The target is cytochrome C from Bradyrhizobium, or possibly one domain of it.

Target sequence: MKLRGYSVALLMVCSLAPLAIAQSGQSNLNASPTNEQYVPRLGDIMIAVQTRHIKLWFAGKAQNWDLAAYELRQLKAGLLEAALLYEGIPVSNVTTMTKPVQSISDAIDAKDGKRFAKAVGELTDGCNSCHQTMQRGFVVIQTPTAGPFGDRSFAPSKKP

Starting binder: MKKVKKRIAKRLIELYEESMANDDIEFSERVLELFYKKFPKLFKKSGDPSFKEKDMRKAFKSGDKEAIEEYLKEMKKFAKKL

Folding the sequences together gives this model.
Amino acid sequence: MKLRGYSVALLMVCSLAPLAIAQSGQSNLNASPTNEQYVPRLGDIMIAVQTRHIKLWFAGKAQNWDLAAYELRQLKAGLLEAALLYEGIPVSNVTTMTKPVQSISDAIDAKDGKRFAKAVGELTDGCNSCHQTMQRGFVVIQTPTAGPFGDRSFAPSKKP
Amino acid sequence: MKKVKKRIAKRLIELYEESMANDDIEFSERVLELFYKKFPKLFKKSGDPSFKEKDMRKAFKSGDKEAIEEYLKEMKKFAKKL
């Protein structure tokens, strides 16, 4: 009846138990944002940004340049909100997108549909580059082929 | 909710620095404007006069790099106190 044999067996059991306890860090996964200020989920911000990307595209295709400018401003605001609230997004991913955004703005000012389409393609490439950097490469954005807005007219307003 | 405020301040400073490095004066101005809106007590706690939007707009419209850099220093000083 000697305690020396128990010491080796207990060490092996203890090493497994701490790993199981460490994996129960579900308190971090269950931690909600504080209710003092509502913080939208990144996915919800990205849905809004995607909506603006689609509307921007069809506005420019219809040569509704006022609508295109409006949707571009809303898209910029969404990207800034994501970068502001989510420190895991490298700031260079956000600021790099300002160049294609400016190119779209310039094409809108020039009312140039070819430049607009090219610049939106460059923005779209930026969306996908950021998704790859964030290990979300399975989220692929393309220039829209069809819109989900069957109740929306993109035609320019006929005003004198 | 000091952790959220400190995180927001640090992000705005990072965005301002990166936009300045890219010579994106318009985006830099947008970021500073948002910093002031999020932290309106910036100058009250430091004893500075209240933020004057006209002075900010003038500095950014003229491309006054020294004034734009001074705003960065003020943001960093404020963030250290959060």
């Amino acid at each position: 009846m000697k305690l020396r044999g128990y010491s080796v067996a207990l060490l092996m059991v203890c090493s497994l138990a701490p790993l199981a306890i460490a994996q129960s860090g579900q308190s971090n996964l269950n931690a909600s944002p504080t209710n003092e200020q509502y913080v939208p989920r990144l996915g919800d911000i990205m849905i809004a940004v995607q909506t603006r990307h689609i509307k921007l595209w069809f506005a420019g295709k219809a040569q509704n340049w006022d609508l295109a400018a409006y949707e571009l401003r809303q898209l910029k605001a969404g990207l800034l909100e994501a970068a502001l609230l989510y420190e895991g997004i490298p700031v260079s991913n956000v600021t790099t997108m300002t160049k294609p955004v400016q190119s779209i703005s310039d094409a809108i000012d020039a009312k140039d549909g070819k430049r607009f389409a090219k610049a939106v393609g460059e923005l779209t490439d930026g969306c996908n580059s950021c998704h790859q950097t964030m290990q979300r490469g399975f989220v692929v954005i393309q220039t829209p082929t069809a819109g989900p807005f069957g109740d929306r007219s993109f035609a320019p307003s006929k005003k004198p | 909710m000091k952790k959220v405020k400190k995180r927001i301040a640090k992000r705005l400073i990072e965005l301002y620095e990166e936009s300045m490095a890219n010579d994106d004066i318009e985006f830099s101005e947008r970021v500073l404007e948002l910093f002031y809106k999020k932290f309106p007590k910036l100058f009250k706690k430091s004893g500075d006069p209240s933020f004057k939007e006209k002075d900010m707009r003038k500095a950014f419209k003229s491309g006054d790099k020294e004034a734009i850099e001074e705003y960065l220093k003020e943001m960093k000083k404020f963030a250290k106190k959060l």

All structures and effects here are computed predictions, and none has been measured in an experiment.

The first mutant is E14R+K38R. Binder E14 rests against target V91, while K38 only grazes target L84. The predicted effect is negative. The model can no longer place the binder reliably, so there are no new contacts to explain the drop, and the starting design remains the current lead.

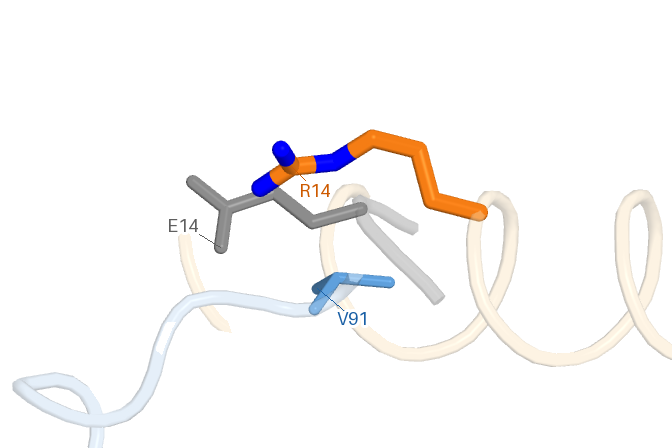
E14R near target V91, with the old side chain gray, the new one orange and target residues blue. In every panel, a dashed line is a polar contact in that particular model; some don't hold up in repeat predictions, and the text doesn't count them.

L15I+E18H alters two positions in helix 1. L15 touches the target's A83, V91 and V94, and E18 lies along its V91, S92 and T95. This mutant scores about level with the current lead, which stays. The binder shifts, H18 keeps glutamate's partners, and I15 holds only V91.

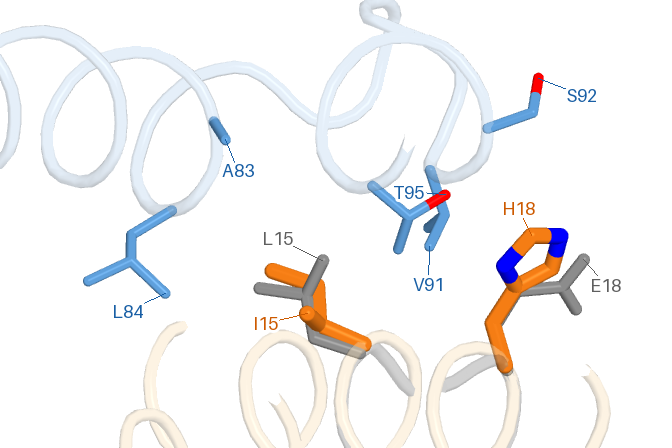
L15I+E18H by target A83, L84, V91, S92 and T95, with the old binder overlaid on the new pose.

In R11Y+D24R, the outgoing R11 hydrogen-bonds to the target backbone at A83, Y86 and I89 and leans on L84 and E87. D24, in a binder loop, hydrogen-bonds to target T98. The mutant is expected to be a weaker binder. No dependable complex emerges. Tyrosine probably cannot replace an arginine that donates to several backbone carbonyls at once, though D24R may contribute too.

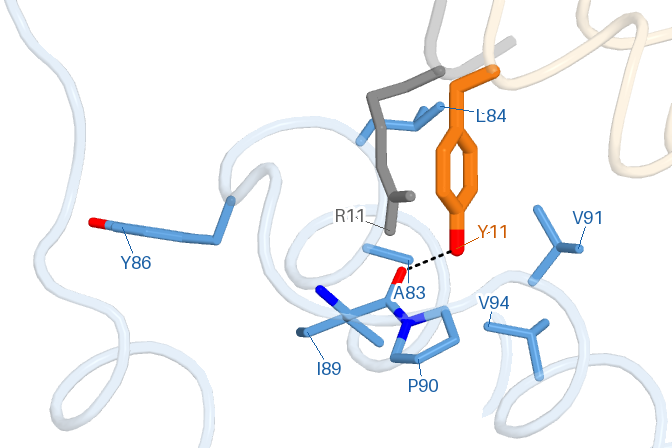
R11Y among target A83, L84, Y86, I89, P90, V91 and V94.

L15I+S19A changes the leucine on target A83, V91 and V94 along with a serine that brushes target T95. The predicted effect is neutral, and neither change is kept. I15 again touches only V91, A19 stays peripheral, and binder E14 loses V91. Either leucine or isoleucine seems acceptable here.

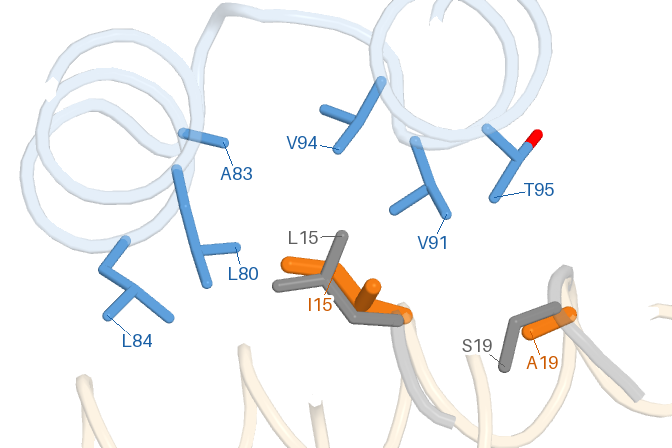
L15I+S19A near target L80, A83, L84, V91, V94 and T95.

Next is L12F+R30Y. L12 sits on target L84, and R30, in helix 2, just reaches target L80. This one scores above the starting design and becomes the current lead. F12 keeps L84 and Y30 settles against target K76, while binder E14 leaves V91. Rings suit both a leucine and the hydrocarbon stem of a lysine, and removing arginine may ease repulsion from K76. Either change could be responsible.

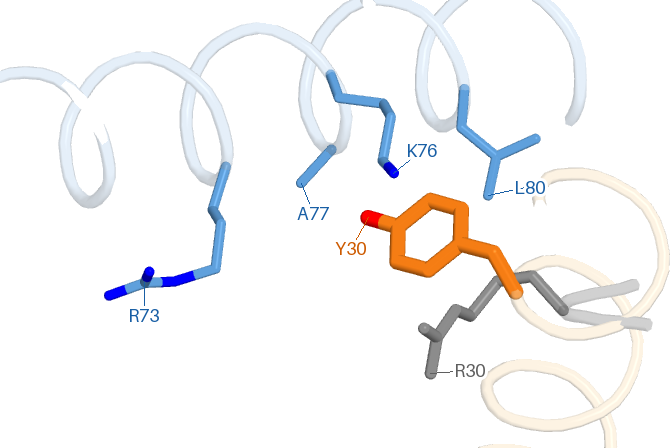
R30Y beside target R73, K76, A77 and L80.

E18F+F27L replaces the glutamate on target V91, S92 and T95 and a ring that now lies on target T95 and T98. The predicted effect is negative. The binder moves: F18 keeps the same partners, but L27 touches V94 instead. Binder R7 gains a salt bridge to target E87 and E14 regains V91, yet D24 loses its bond to T98 and L15 its contact with L80. Losing the grip around T98 plausibly outweighs the gains.

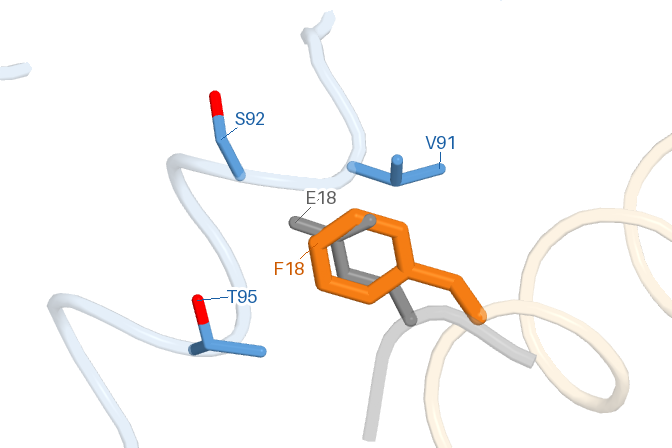
E18F against target V91, S92 and T95.

With R7N+Y30N, the residues replaced are R7, which bonds to the backbone of target L85 and touches E87, and Y30, on target K76. The result scores below the current lead. Both asparagines only skim the target. Helix 2 picks up contacts with target L80 and E81, but binder F12 and L15 lose L84 and L80. Asparagine may be too short at one or both sites.

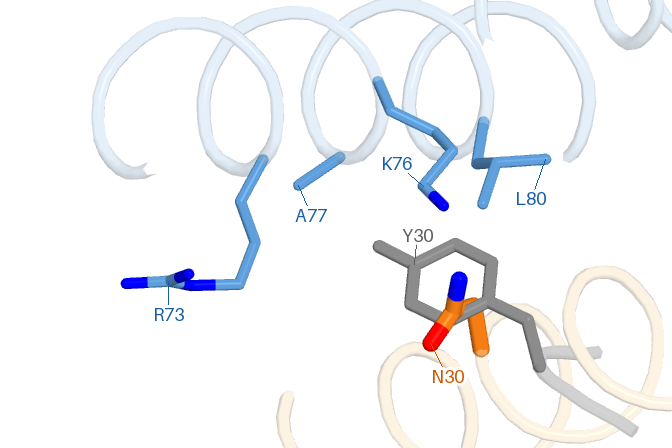
Y30N near target R73, K76, A77 and L80.

E18F+K38L combines a change over target V91, S92 and T95 with one at a lysine that has no lasting target contact. A much weaker binder is expected. Its placement becomes uncertain, and the contacts offer no explanation.

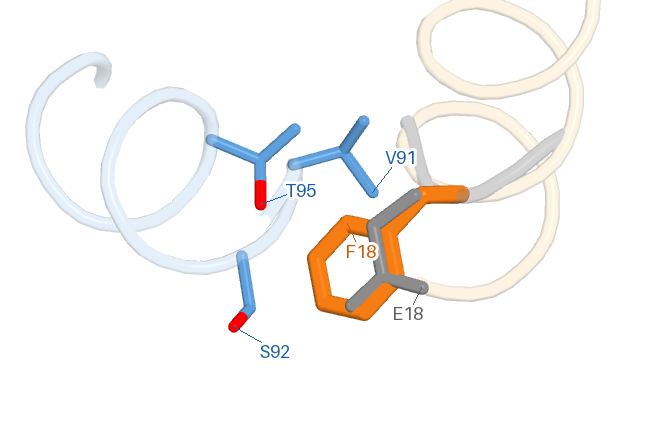
E18F by target V91, S92 and T95, with the mutant overlaid on the earlier pose.

In D24N+L34T, D24 supplies the hydrogen bond to target T98 and L34 rests on target L80. The predicted effect is strongly negative. No reliable pose is found. Threonine is smaller, more polar and less suited to helices than leucine, so it might undermine helix 2 or its fit to L80.

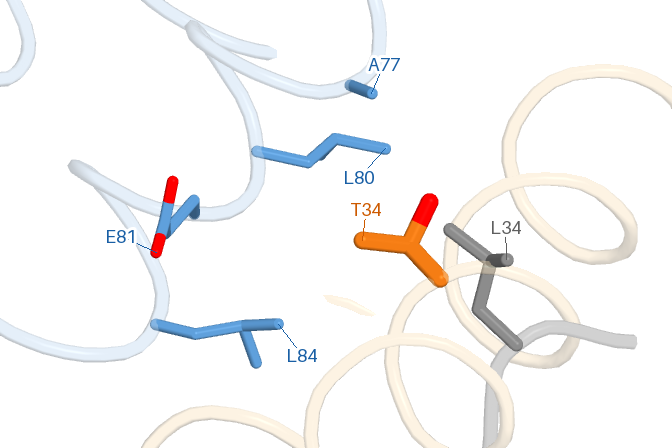
L34T near target A77, L80, E81 and L84.

D24N+F27Y changes the same aspartate, bonded to target T98, and the ring on target T95 and T98. It is expected to be a stronger binder and takes over as the current lead. N24 preserves the hydrogen bond, and Y27 keeps both threonines while reaching target K76, although binder L15 loses L80. The added reach may help, but the changes are not separated. Since N24 is tolerated here, L34T is the likelier culprit in the previous mutant.

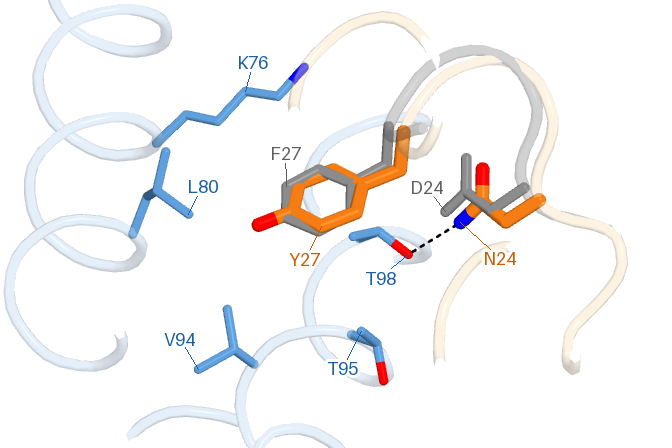
D24N+F27Y with target K76, L80, V94, T95 and T98.

L15I+N22E comes next, with L15 now on target V91 and V94 and N22 at the fringe of target T95. The predicted effect is positive, making this the current lead. I15 touches L80, A83 and V91, and E22 hydrogen-bonds to T95. Both earlier mutants containing L15I were neutral, which points toward the longer glutamate, though isoleucine may also fit better in this background.

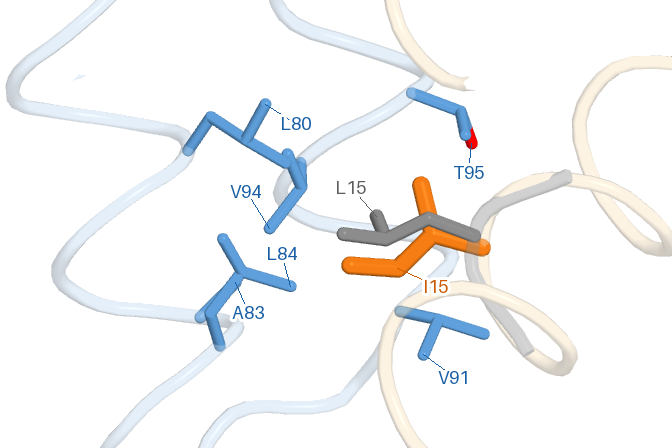
L15I among target L80, A83, L84, V91, V94 and T95.

M1W+E22T swaps a terminal methionine that grazes target Q37 and the glutamate bonded to target T95. It scores far below the current lead. W1 lies against Q37 and binder Y27 adds V94, but T22 has no consistent partner. Threonine is probably too short to reach T95, supporting the value of that bond.

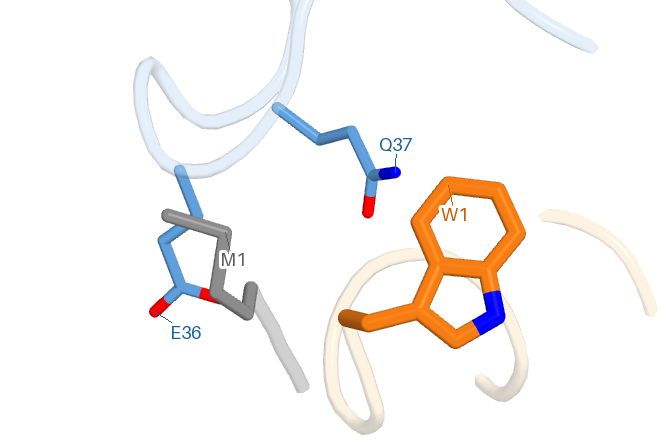
M1W beside target E36 and Q37.

In R7H+E18V, R7 starts out against target E87, and E18 against target V91 and T95. Predicted binding is about unchanged, so the current lead stays. H7 bonds to the backbone of L84 and L85 and touches L85 and E87, while binder V4 meets target Q37. V18 retains only V91. Gains and losses may cancel, or both positions may be fairly tolerant.

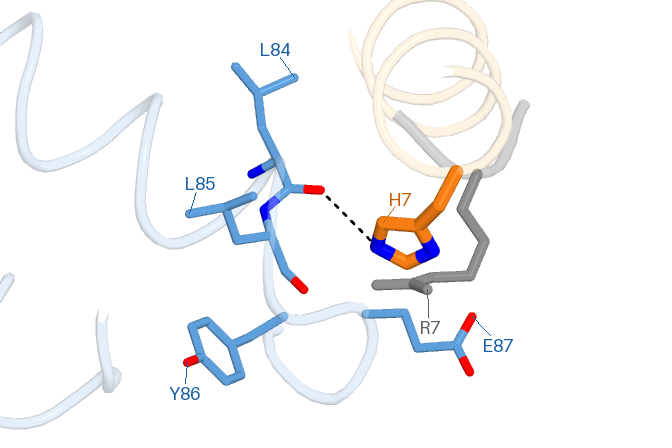
R7H near target L84, L85, Y86 and E87.

E18Q+Y27L replaces the glutamate on target V91 and T95 and the tyrosine spanning target K76, T95 and T98. This is expected to be a far weaker binder. Q18 keeps only V91, L27 keeps only T95, and binder R11 loses its bond to Y86, despite added contacts from E14, I15 and E22. Both mutants with L27 fall behind, suggesting that this site needs a ring's breadth.

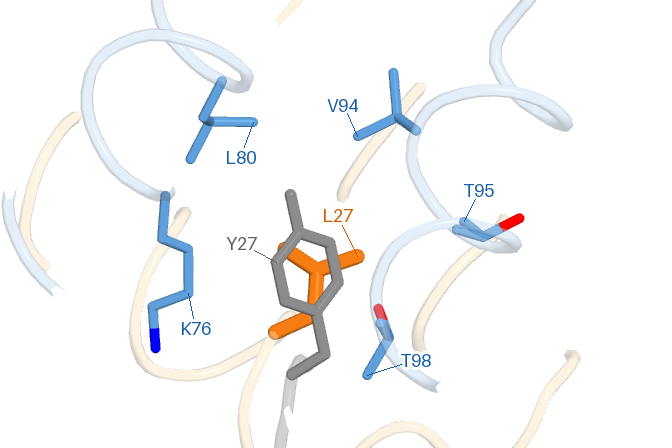
Y27L near target K76, L80, V94, T95 and T98.

F12V+Y30D changes the rings that cover target L84 and target K76 and L80, respectively. The predicted effect is heavily negative. The model finds no convincing way to dock the binder. Both replacements likely leave nonpolar surface uncovered, and any attraction between aspartate and K76 appears insufficient to compensate.

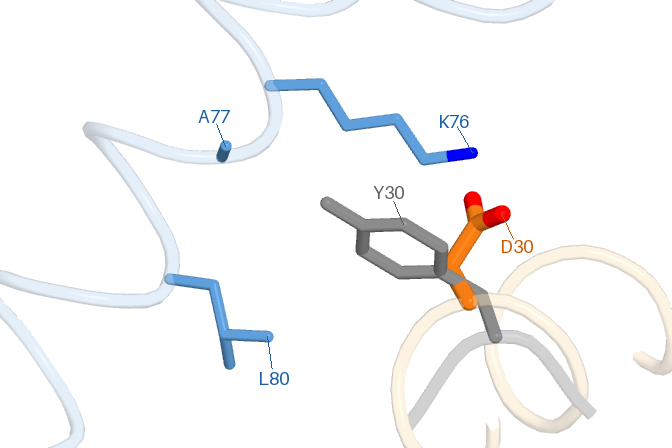
Y30D by target K76, A77 and L80, with the mutant overlaid on the earlier pose.

R11L+S19N involves the arginine bonded to the target backbone at A83, Y86 and I89, plus the serine skimming target T95. It scores far below the current lead. The pose is again unreliable. Leucine's side chain cannot hydrogen-bond, and both mutants lacking R11 lose a defined pose, so the arginine looks like an anchor.

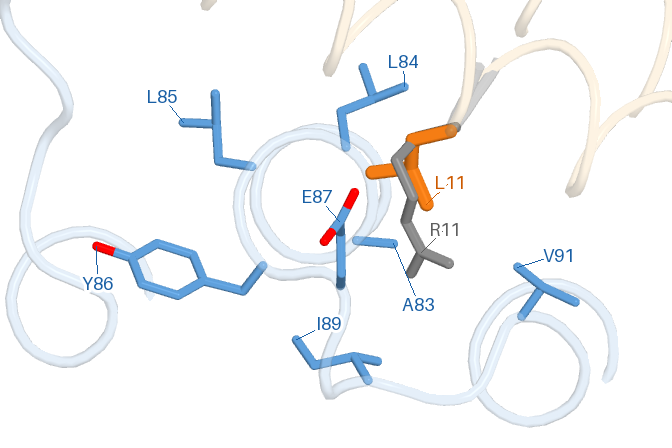
R11L by target A83, L84, L85, Y86, E87, I89 and V91, with the mutant overlaid on the earlier pose.

In K5E+L34D, K5 has no regular target partner and L34 now only brushes target L80. A weaker binder is expected. E5 makes no steady contact either, while D34 sits against L80. A charge beside leucine is likely a poor match, in line with the drop seen with threonine here.

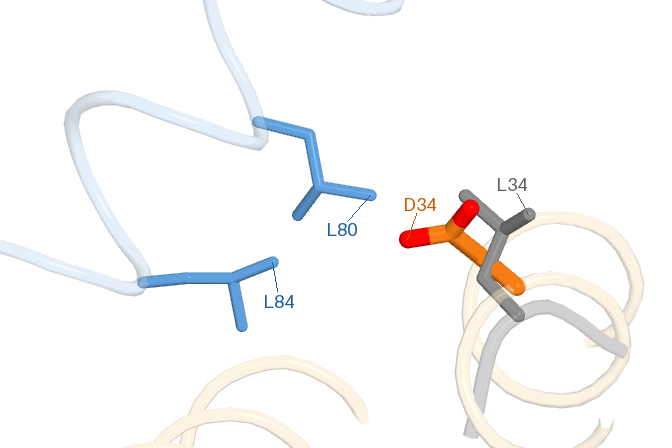
L34D near target L80 and L84, with the old binder overlaid on the new pose.

I8G+E18L changes the isoleucine on target L85 and the glutamate on target V91 and T95. The predicted effect is strongly negative. No trustworthy complex forms. Glycine removes a nonpolar side chain and tends to loosen helices, making it a plausible cause, though E18L may share the blame.

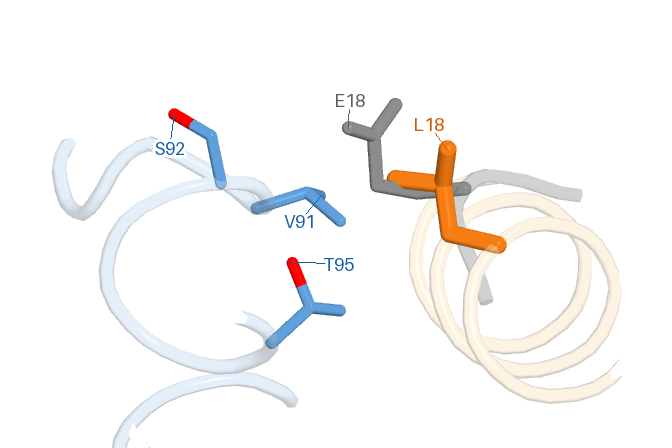
E18L near target V91, S92 and T95.

The best design overall carries L12F+L15I+N22E+D24N+F27Y+R30Y. It has a confidently modelled interface and is expected to be a much stronger binder than the start.

Final binder: MKKVKKRIAKRFIEIYEESMAEDNIEYSEYVLELFYKKFPKLFKKSGDPSFKEKDMRKAFKSGDKEAIEEYLKEMKKFAKKL

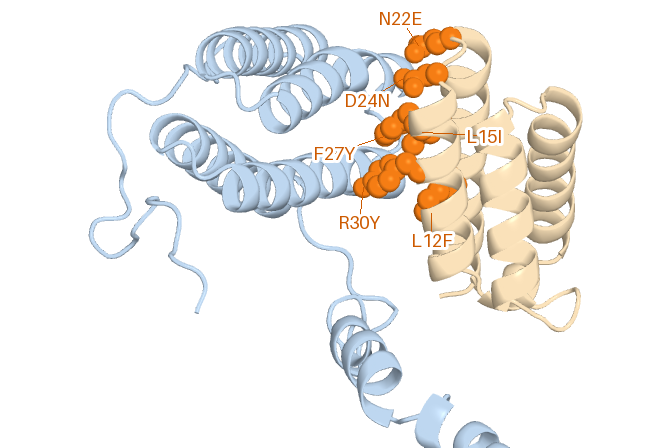
The final complex, with the target pale blue, the binder pale orange and changed side chains as orange spheres.

For this target, the predictions favor arginine at binder position 11, bonding to the backbone of target A83, Y86 and I89. They favor nonpolar side chains at binder 8, 12 and 15 over target L80, A83, L84, L85 and V91, with leucine retained at 34. Tyrosines at binder 27 and 30 cover target K76, L80, T95 and T98. Glutamate at binder 22 and asparagine or aspartate at 24 supply hydrogen bonds to target T95 and T98.

Binder positions 7 and 18 accept some alternatives, with no predicted gain. Although every change was tested in a pair, the predictions argue against replacing R11, shrinking the aromatic residues, shortening E22, or introducing glycine at 8 or small polar residues at 34.